Design review of a minibinder against a Campylobacterales addiction module protein

The target was an addiction module protein from Campylobacterales, possibly a single domain of the full protein. Its site was mostly helical, with a short loop, and mixed aliphatic and aromatic side chains with charged ones. All structures here were computed, and every effect on binding is a prediction drawn from them, not a measurement.

Target sequence: MIIKKEKLLKEIEVLLSYNPQKSVDINPNYIEYLELNDLESIKANLINKVGTIKQEDIVWLEQFKKYE

Starting binder, 81 residues: PSKELKELAKSASPKNIRKLGVMIYDIAVEVEKGNKPVSESEMDDLIFVAKELLKKASPSNKKIVERMLQLLQKLKIQLFN

Computed backbone of the complex, before any changes:
Amino acid sequence: MIIKKEKLLKEIEVLLSYNPQKSVDINPNYIEYLELNDLESIKANLINKVGTIKQEDIVWLEQFKKYE
Amino acid sequence: PSKELKELAKSASPKNIRKLGVMIYDIAVEVEKGNKPVSESEMDDLIFVAKELLKKASPSNKKIVERMLQLLQKLKIQLFN
């Protein structure tokens, strides 16, 4: 239970580092005091905001392949 | 990190930025096919390289490297979450 909370906090910290400006929805000063349910919801929300690779991303990346 | 990745992290030259971009493209194409072309450790090494290049990039290249970093983070989450 304590180990699960520590893992969640570490995962959330990593996800927050990906988009620091997007973290304004979460007060980092209080994240350690949240319950497991709240932490799991925050993690799911952050993963959803990161999203997945889209076709437009692949098109943007094609600029680096042109000179191969 | 591999010898090649260590070399990429040494400078934010246009050549090194292009090489990282090619690596990200190749990974993204395989992930779109449903494949897992790299391990989590290899993905973490690439994210480290992108962060080092971002520190070293000229102002004109910082946005390109920022987007590369964002794409690597998306790929990591997609592959290992």

The starting design, which served as the first baseline, engaged the target through two helices. Binder helix 2 lay against target I58, L61, E62, F64 and K65. Binder helix 4 ran from target W60 and D57, past the loop containing T52 and I53, to L15, Y18 and I47.

In trial 1, our calculations indicated that D26E was roughly neutral toward complex formation. Binder D26, on helix 2, formed a salt bridge with target K65 but sat near the like charge of target E68. The longer glutamate kept the bridge and avoided that approach, while binder Y25 lost contact with target I58. Either acid appeared to serve, and D26 stayed.

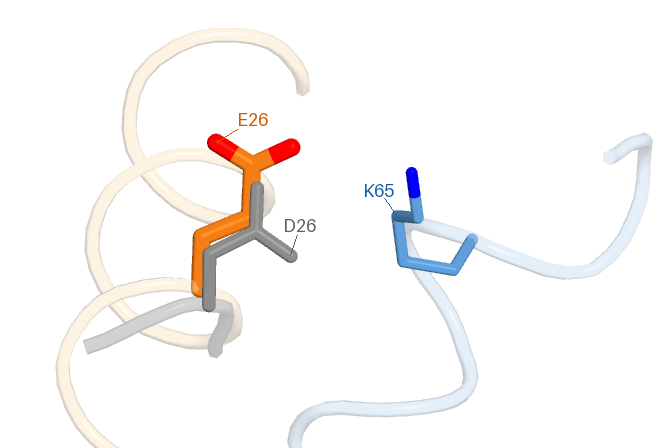
D26E beside target K65, with the old side chain in gray, the new one in orange and the target in blue. Here and below, any dashes link polar atoms that lie close in one sampled model; some don't hold up in repeat predictions, and the text doesn't count them.

When introduced in trial 2, D26Y/A28L/L71R was predicted to impair binding severely. The variant could not be placed reliably, so its contacts were unknown. In the baseline, binder L71 on helix 4 sat among target I53, D57, W60 and L61, and binder A28 only grazed the target. A charge in that largely nonpolar patch, crowding at position 28 or loss of the D26 salt bridge could each have contributed.

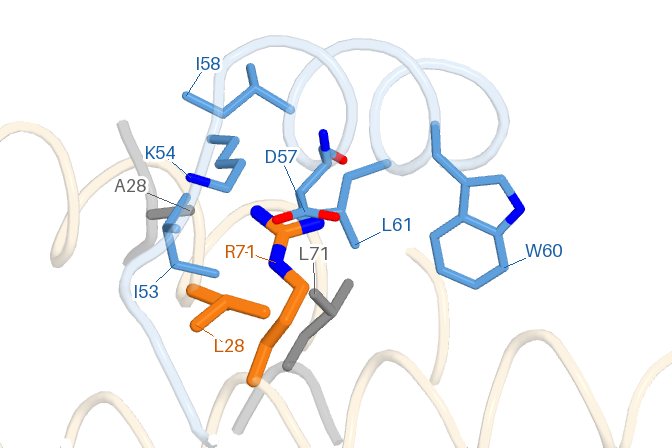
L71R and A28L laid onto the earlier pose, with target I53, D57, I58, W60 and L61.

With L71I engineered into the binder in trial 3, the target was expected to find it an essentially unchanged partner. Isoleucine kept the contacts with target D57, W60 and L61 but no longer reached I53, and binder K74 slipped off target V50. The patch seemed to tolerate another aliphatic shape, and L71 was retained.

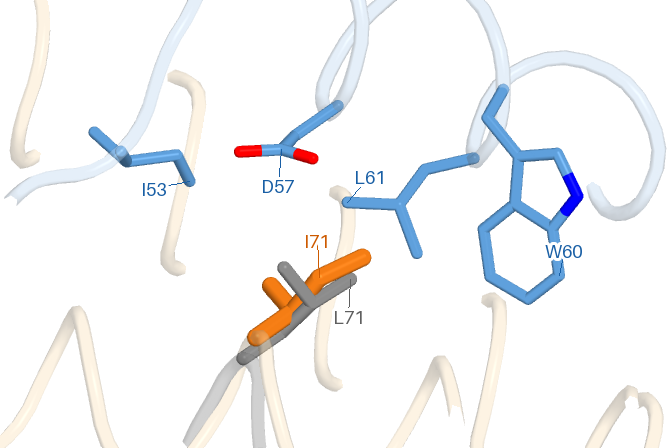
L71I among target I53, D57, W60 and L61.

Introduced in trial 4, I24L gave a predicted affinity that was conserved. Both side chains rested against target L61 from helix 2, consistent with an even exchange between nonpolar residues of equal size. The baseline stood.

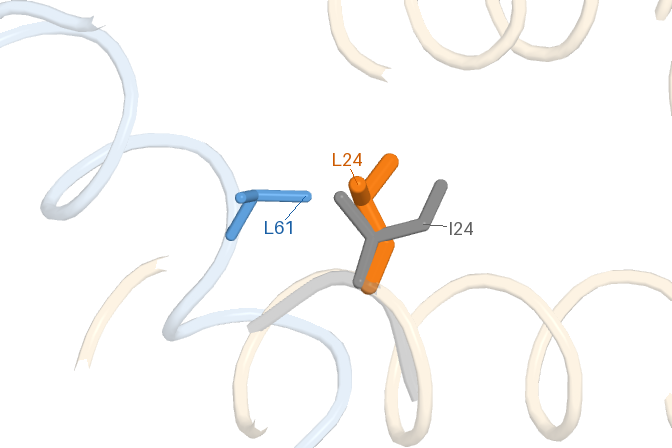
I24L next to target L61.

The calculations for trial 5 indicated that R67Y neither favored nor disfavored the complex appreciably. Binder R67, on helix 4, paired with target D57 and lay against W60. Tyrosine replaced the salt bridge with a hydrogen bond and still covered W60, perhaps filling both roles adequately, while binder I64 lost touch with target F64. The mutation was not adopted.

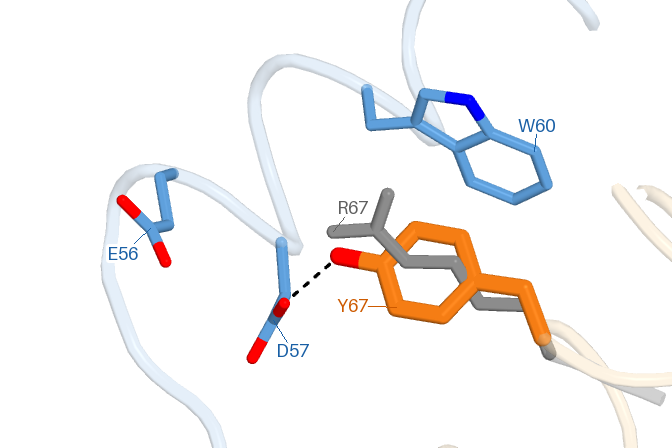
R67Y with target E56, D57 and W60.

In trial 6, D26Y/A28E/R67M greatly impaired modelled binding, and no dependable arrangement of the complex emerged. The mutations removed the binder side chains that bridged to target K65 and D57 from positions 26 and 67, and put an acid where A28 had skimmed target I53, I58 and L61. Each was a plausible cost, but their shares could not be separated.

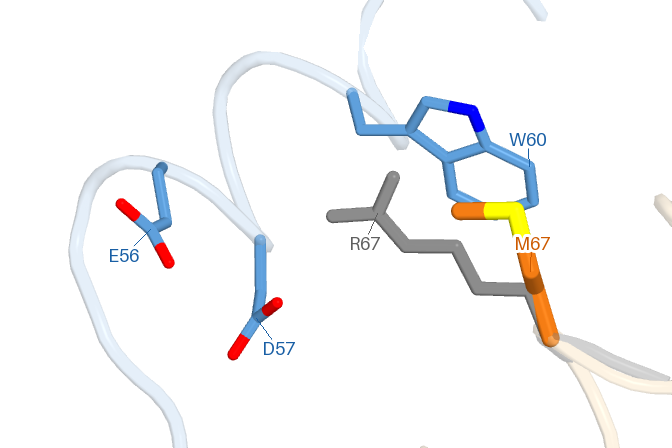
R67M laid onto the earlier pose, near target E56, D57 and W60.

A binder carrying I24V/R67K/L75Y, in trial 7, was predicted to be a far looser partner, with no trustworthy placement on the target. Valine shortened the side chain that had met target L61, lysine kept the charge facing D57 but changed its geometry, and tyrosine added bulk where binder L75 had touched target I53. The mutations looked fairly mild, and the cause remained unresolved.

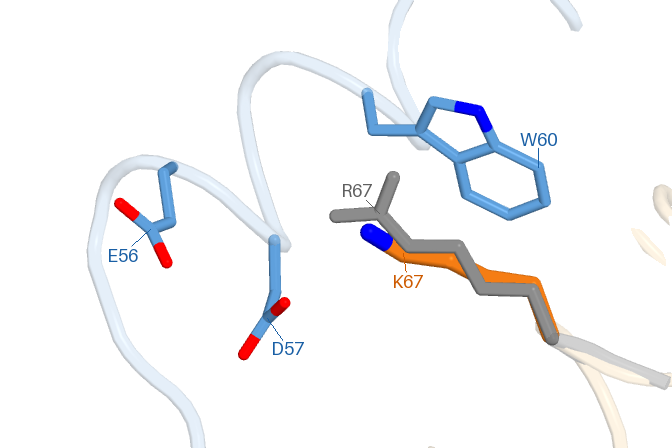
R67K laid onto the earlier pose, near target E56, D57 and W60.

Y25L, in trial 8, left the computed affinity about the same. Binder Y25 on helix 2 spanned target I58, L61, E62 and K65. Leucine held all but I58, and binder V22 lost contact with target K65. A smaller nonpolar side chain seemed sufficient in this setting but offered no gain, so Y25 stayed.

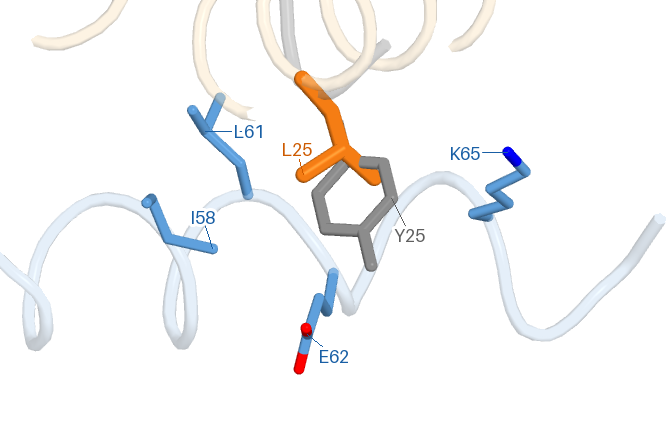
Y25L against target I58, L61, E62 and K65.

For trial 9, the calculations indicated that Y25G/I64Y/Q78S disfavored complex formation. Glycine gave up the packing of binder Y25, leaving a backbone hydrogen bond to target K65. Serine lost both the Q78 contact with target T52 and its hydrogen bond to the I53 backbone. Binder Y64 touched target W60 and F64 as isoleucine had, and binder I77 parted from target Y18. The two truncations were a likely cause, though neither was tested alone.

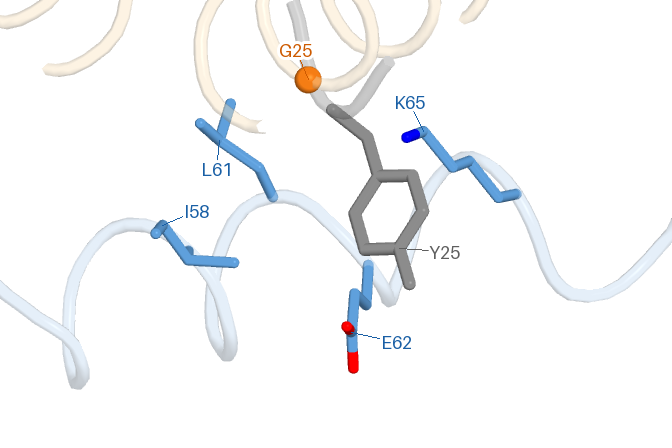
Y25G opposite target I58, L61, E62 and K65.

When introduced alone in trial 10, I24R was predicted to impair binding severely. No reliable complex was obtained, but the original isoleucine had rested on target L61. Since leucine had been tolerated here, the position probably needed a compact nonpolar side chain and could not house a long, charged one.

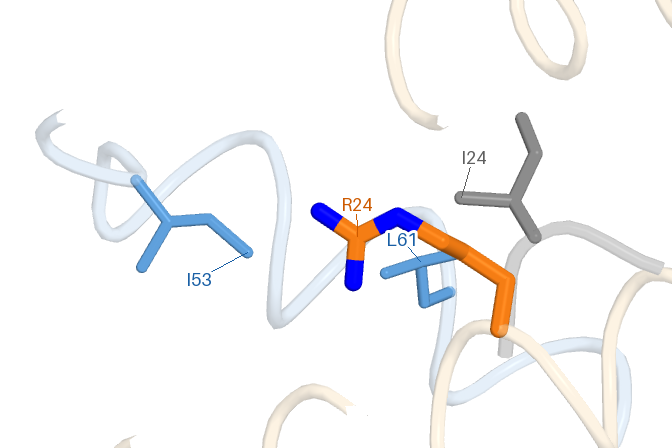
I24R near target I53 and L61.

With G21L/R67Q/Q78M in trial 11, the target was expected to find the binder much the same partner. Binder G21 on helix 2 had scarcely reached the target, whereas leucine lay against target W60 and F64, both of which binder M68 ceased to touch. Binder Q67 kept target W60 but lost the salt bridge to D57, and binder M78 packed against target T52 and I53 without the former backbone hydrogen bond. Binder K74 also lost its bridge to D57 while gaining contacts with target G51 and T52. New packing may have offset the lost polar interactions, and the starting design remained the baseline.

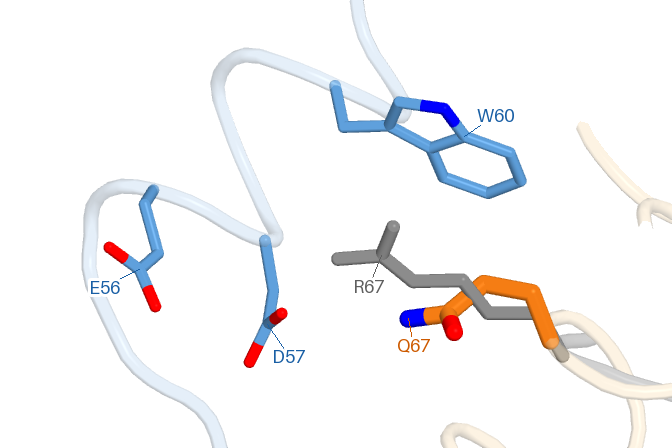
R67Q with target E56, D57 and W60.

Introduced in trial 12, R18W/G21L/K74F gave a greatly improved predicted affinity and became the new baseline. On helix 2, binder R18 had simply touched target F64, whereas tryptophan packed against F64 and E68 and hydrogen bonded to the F64 backbone. Binder L21 again covered target W60 and F64 in place of binder M68, and binder Y25 lost target I58.

On helix 4, F74 gave up the lysine's salt bridge to target D57, kept V50 and I53, and added L15, Y18 and T52. Binder Q70 and L71 now also reached target Y18, and binder Q73 reached V14. A phenyl ring plausibly suited this mostly nonpolar pocket better than a charged chain, but the three mutations arrived together and none could claim the gain alone.

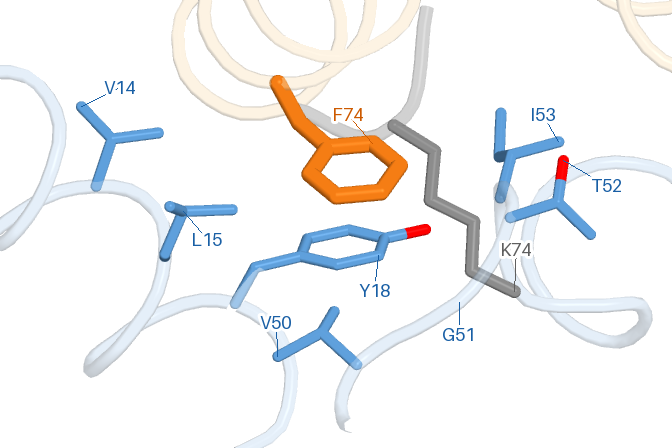
K74F among target L15, Y18, V50, T52 and I53.

In trial 13, our calculations indicated that Y25L disfavored complex formation relative to the new baseline. Leucine touched target L61, E62 and K65 just as tyrosine did, so the contacts did not explain the loss. The same mutation had been neutral in trial 8, a reminder that tolerance in one background may not carry into another.

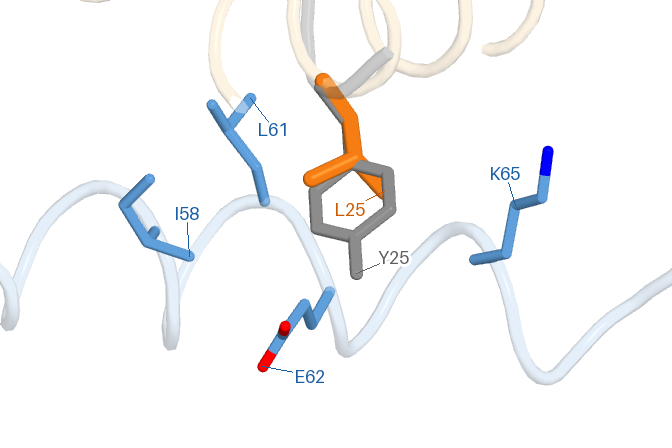
Y25L with target I58, L61, E62 and K65.

When introduced in trial 14, V22T/Y25D/F74V sharply impaired predicted binding. Binder T22 kept target K65 but lost F64. Binder D25 gained a salt bridge to K65 at the price of sitting near the like charge of target E62. Binder V74 reached only target Y18 and I53, and binder Q78 lost a hydrogen bond to T52. An underfilled pocket and charge repulsion were both reasonable suspects.

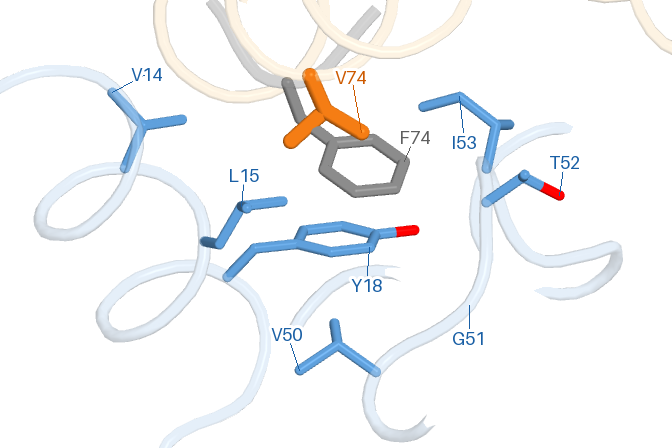
F74V among target L15, Y18, V50, T52 and I53.

Engineering F74Y into the binder in trial 15 made it a looser partner in the models. Tyrosine kept the phenylalanine's contacts and added a hydrogen bond to the backbone of target G51, but binder Q78 lost both its packing and its hydrogen bond with target T52. The new bond apparently did not repay the cost of burying a hydroxyl or disturbing the neighboring glutamine.

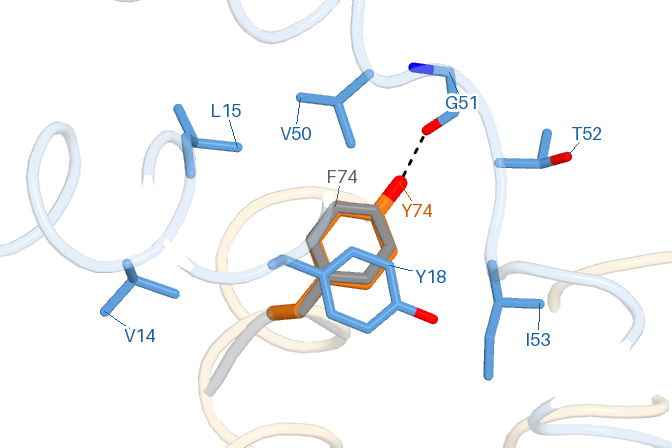
F74Y with target L15, Y18, V50, G51, T52 and I53.

Q73N, in trial 16, gave a computed affinity that was conserved. The shorter amide on helix 4 still touched target V14, although binder L71 lost target I53. Side chain length seemed to matter little between these two amides, and Q73 was kept.

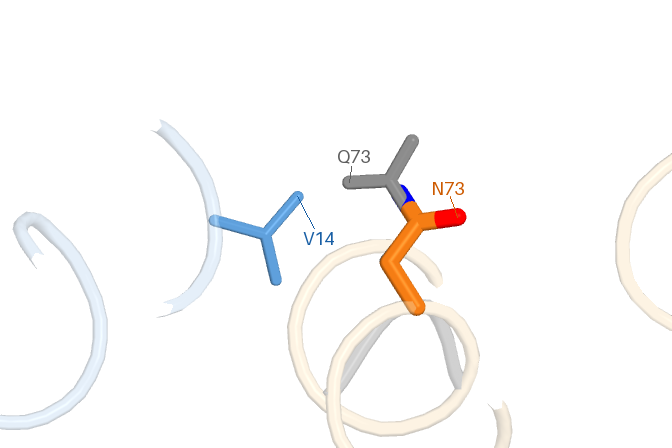
Q73N beside target V14.

The calculations for trial 17 indicated that L21K disfavored the complex. Lysine still lay against target W60 and F64 and also reached L61, while binder M68 regained W60. The added contacts did not help, probably because a charged amine is costly to shield from water on an aromatic surface that leucine covered without that penalty.

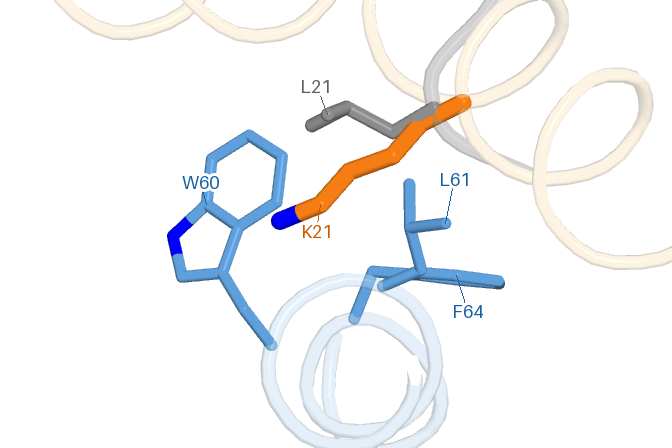
L21K against target W60, L61 and F64.

In trial 18, F74L/L75Q/Q78R was predicted to impair binding severely, leaving no credible bound arrangement. All three positions on helix 4 had faced the target loop around T52 and I53. The mutations removed the ring from the pocket, made a nonpolar contact with I53 polar, and replaced a hydrogen bonding amide with a larger cation. Any of these might have upset the fit.

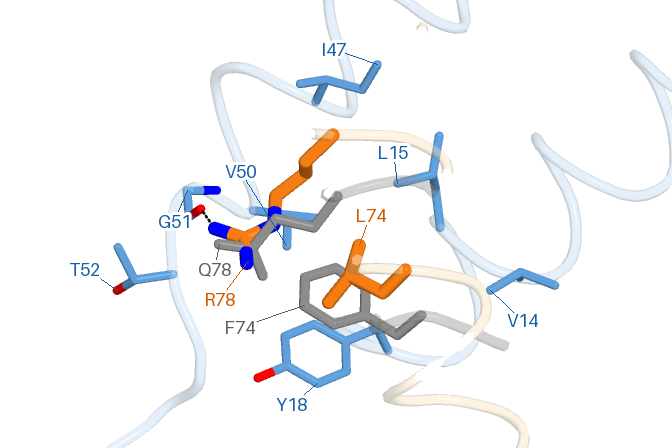
F74L and Q78R with target L15, Y18, I47, V50, G51 and T52.

With V31F engineered into the binder in trial 19, the target was expected to find it a tighter partner, and the mutation was carried forward. Binder V31 on helix 2 had made no steady contact, whereas phenylalanine reached target T52. Binder Q78 left T52, packed against target I47 and formed hydrogen bonds to the backbones of I47 and G51. The gain may have come from the ring's own packing, the glutamine's new interactions, or both.

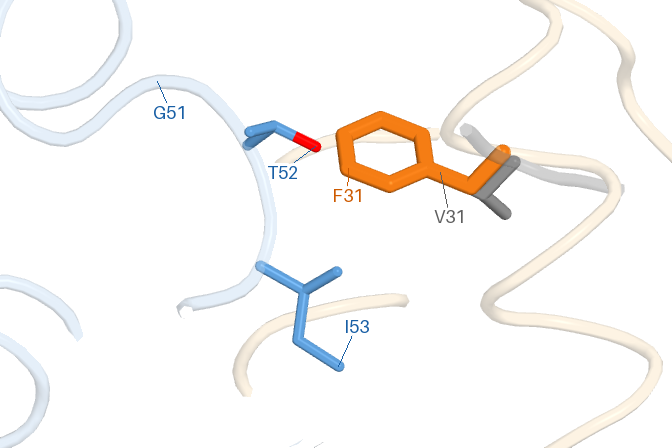
V31F beside target G51, T52 and I53.

The best design overall was therefore R18W/G21L/V31F/K74F. It was predicted to bind far better than the start, and its interface was modelled with confidence.

Final binder sequence: PSKELKELAKSASPKNIWKLLVMIYDIAVEFEKGNKPVSESEMDDLIFVAKELLKKASPSNKKIVERMLQLLQFLKIQLFN

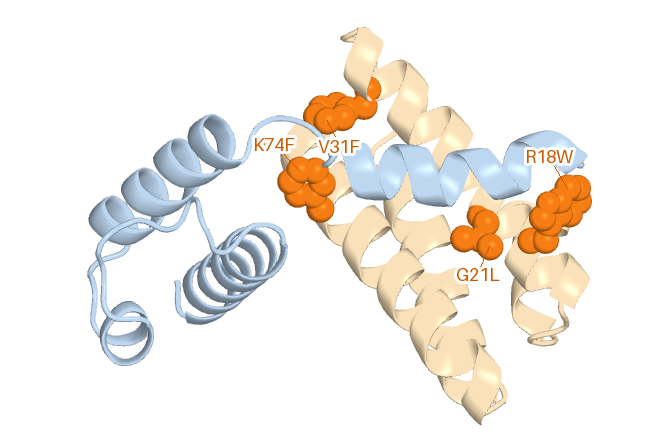
The whole final complex, with the target in pale blue, the binder in pale orange and side chains that differ from the start as orange spheres.

Taken together, the predictions favored a binder that covered two largely nonpolar regions of this target. At target W60, L61 and F64, they favored leucine over lysine at binder position 21, accompanied by W18, which was never tested alone. Isoleucine or leucine served at binder positions 24 and 71, and tyrosine was preferred to leucine at 25 in the improved background. At the pocket formed by target L15, Y18, V50, T52 and I53, they favored phenylalanine at binder position 74, with a second phenylalanine at 31 against the loop and Q78 bonding to the target backbone.

The binder's polar positions allowed more latitude, accepting either acid at 26, arginine or tyrosine at 67, and either amide at 73. The predictions argued most directly against a positive charge at binder position 21 or 24 and a hydroxyl on the ring at 74. Less certainly, because the evidence came from combined mutations, they argued against shrinking position 74, placing glycine or an acid at 25, replacing the acid at 26 with tyrosine, enlarging A28, charging position 71, or exchanging L75 for a bulkier or more polar residue.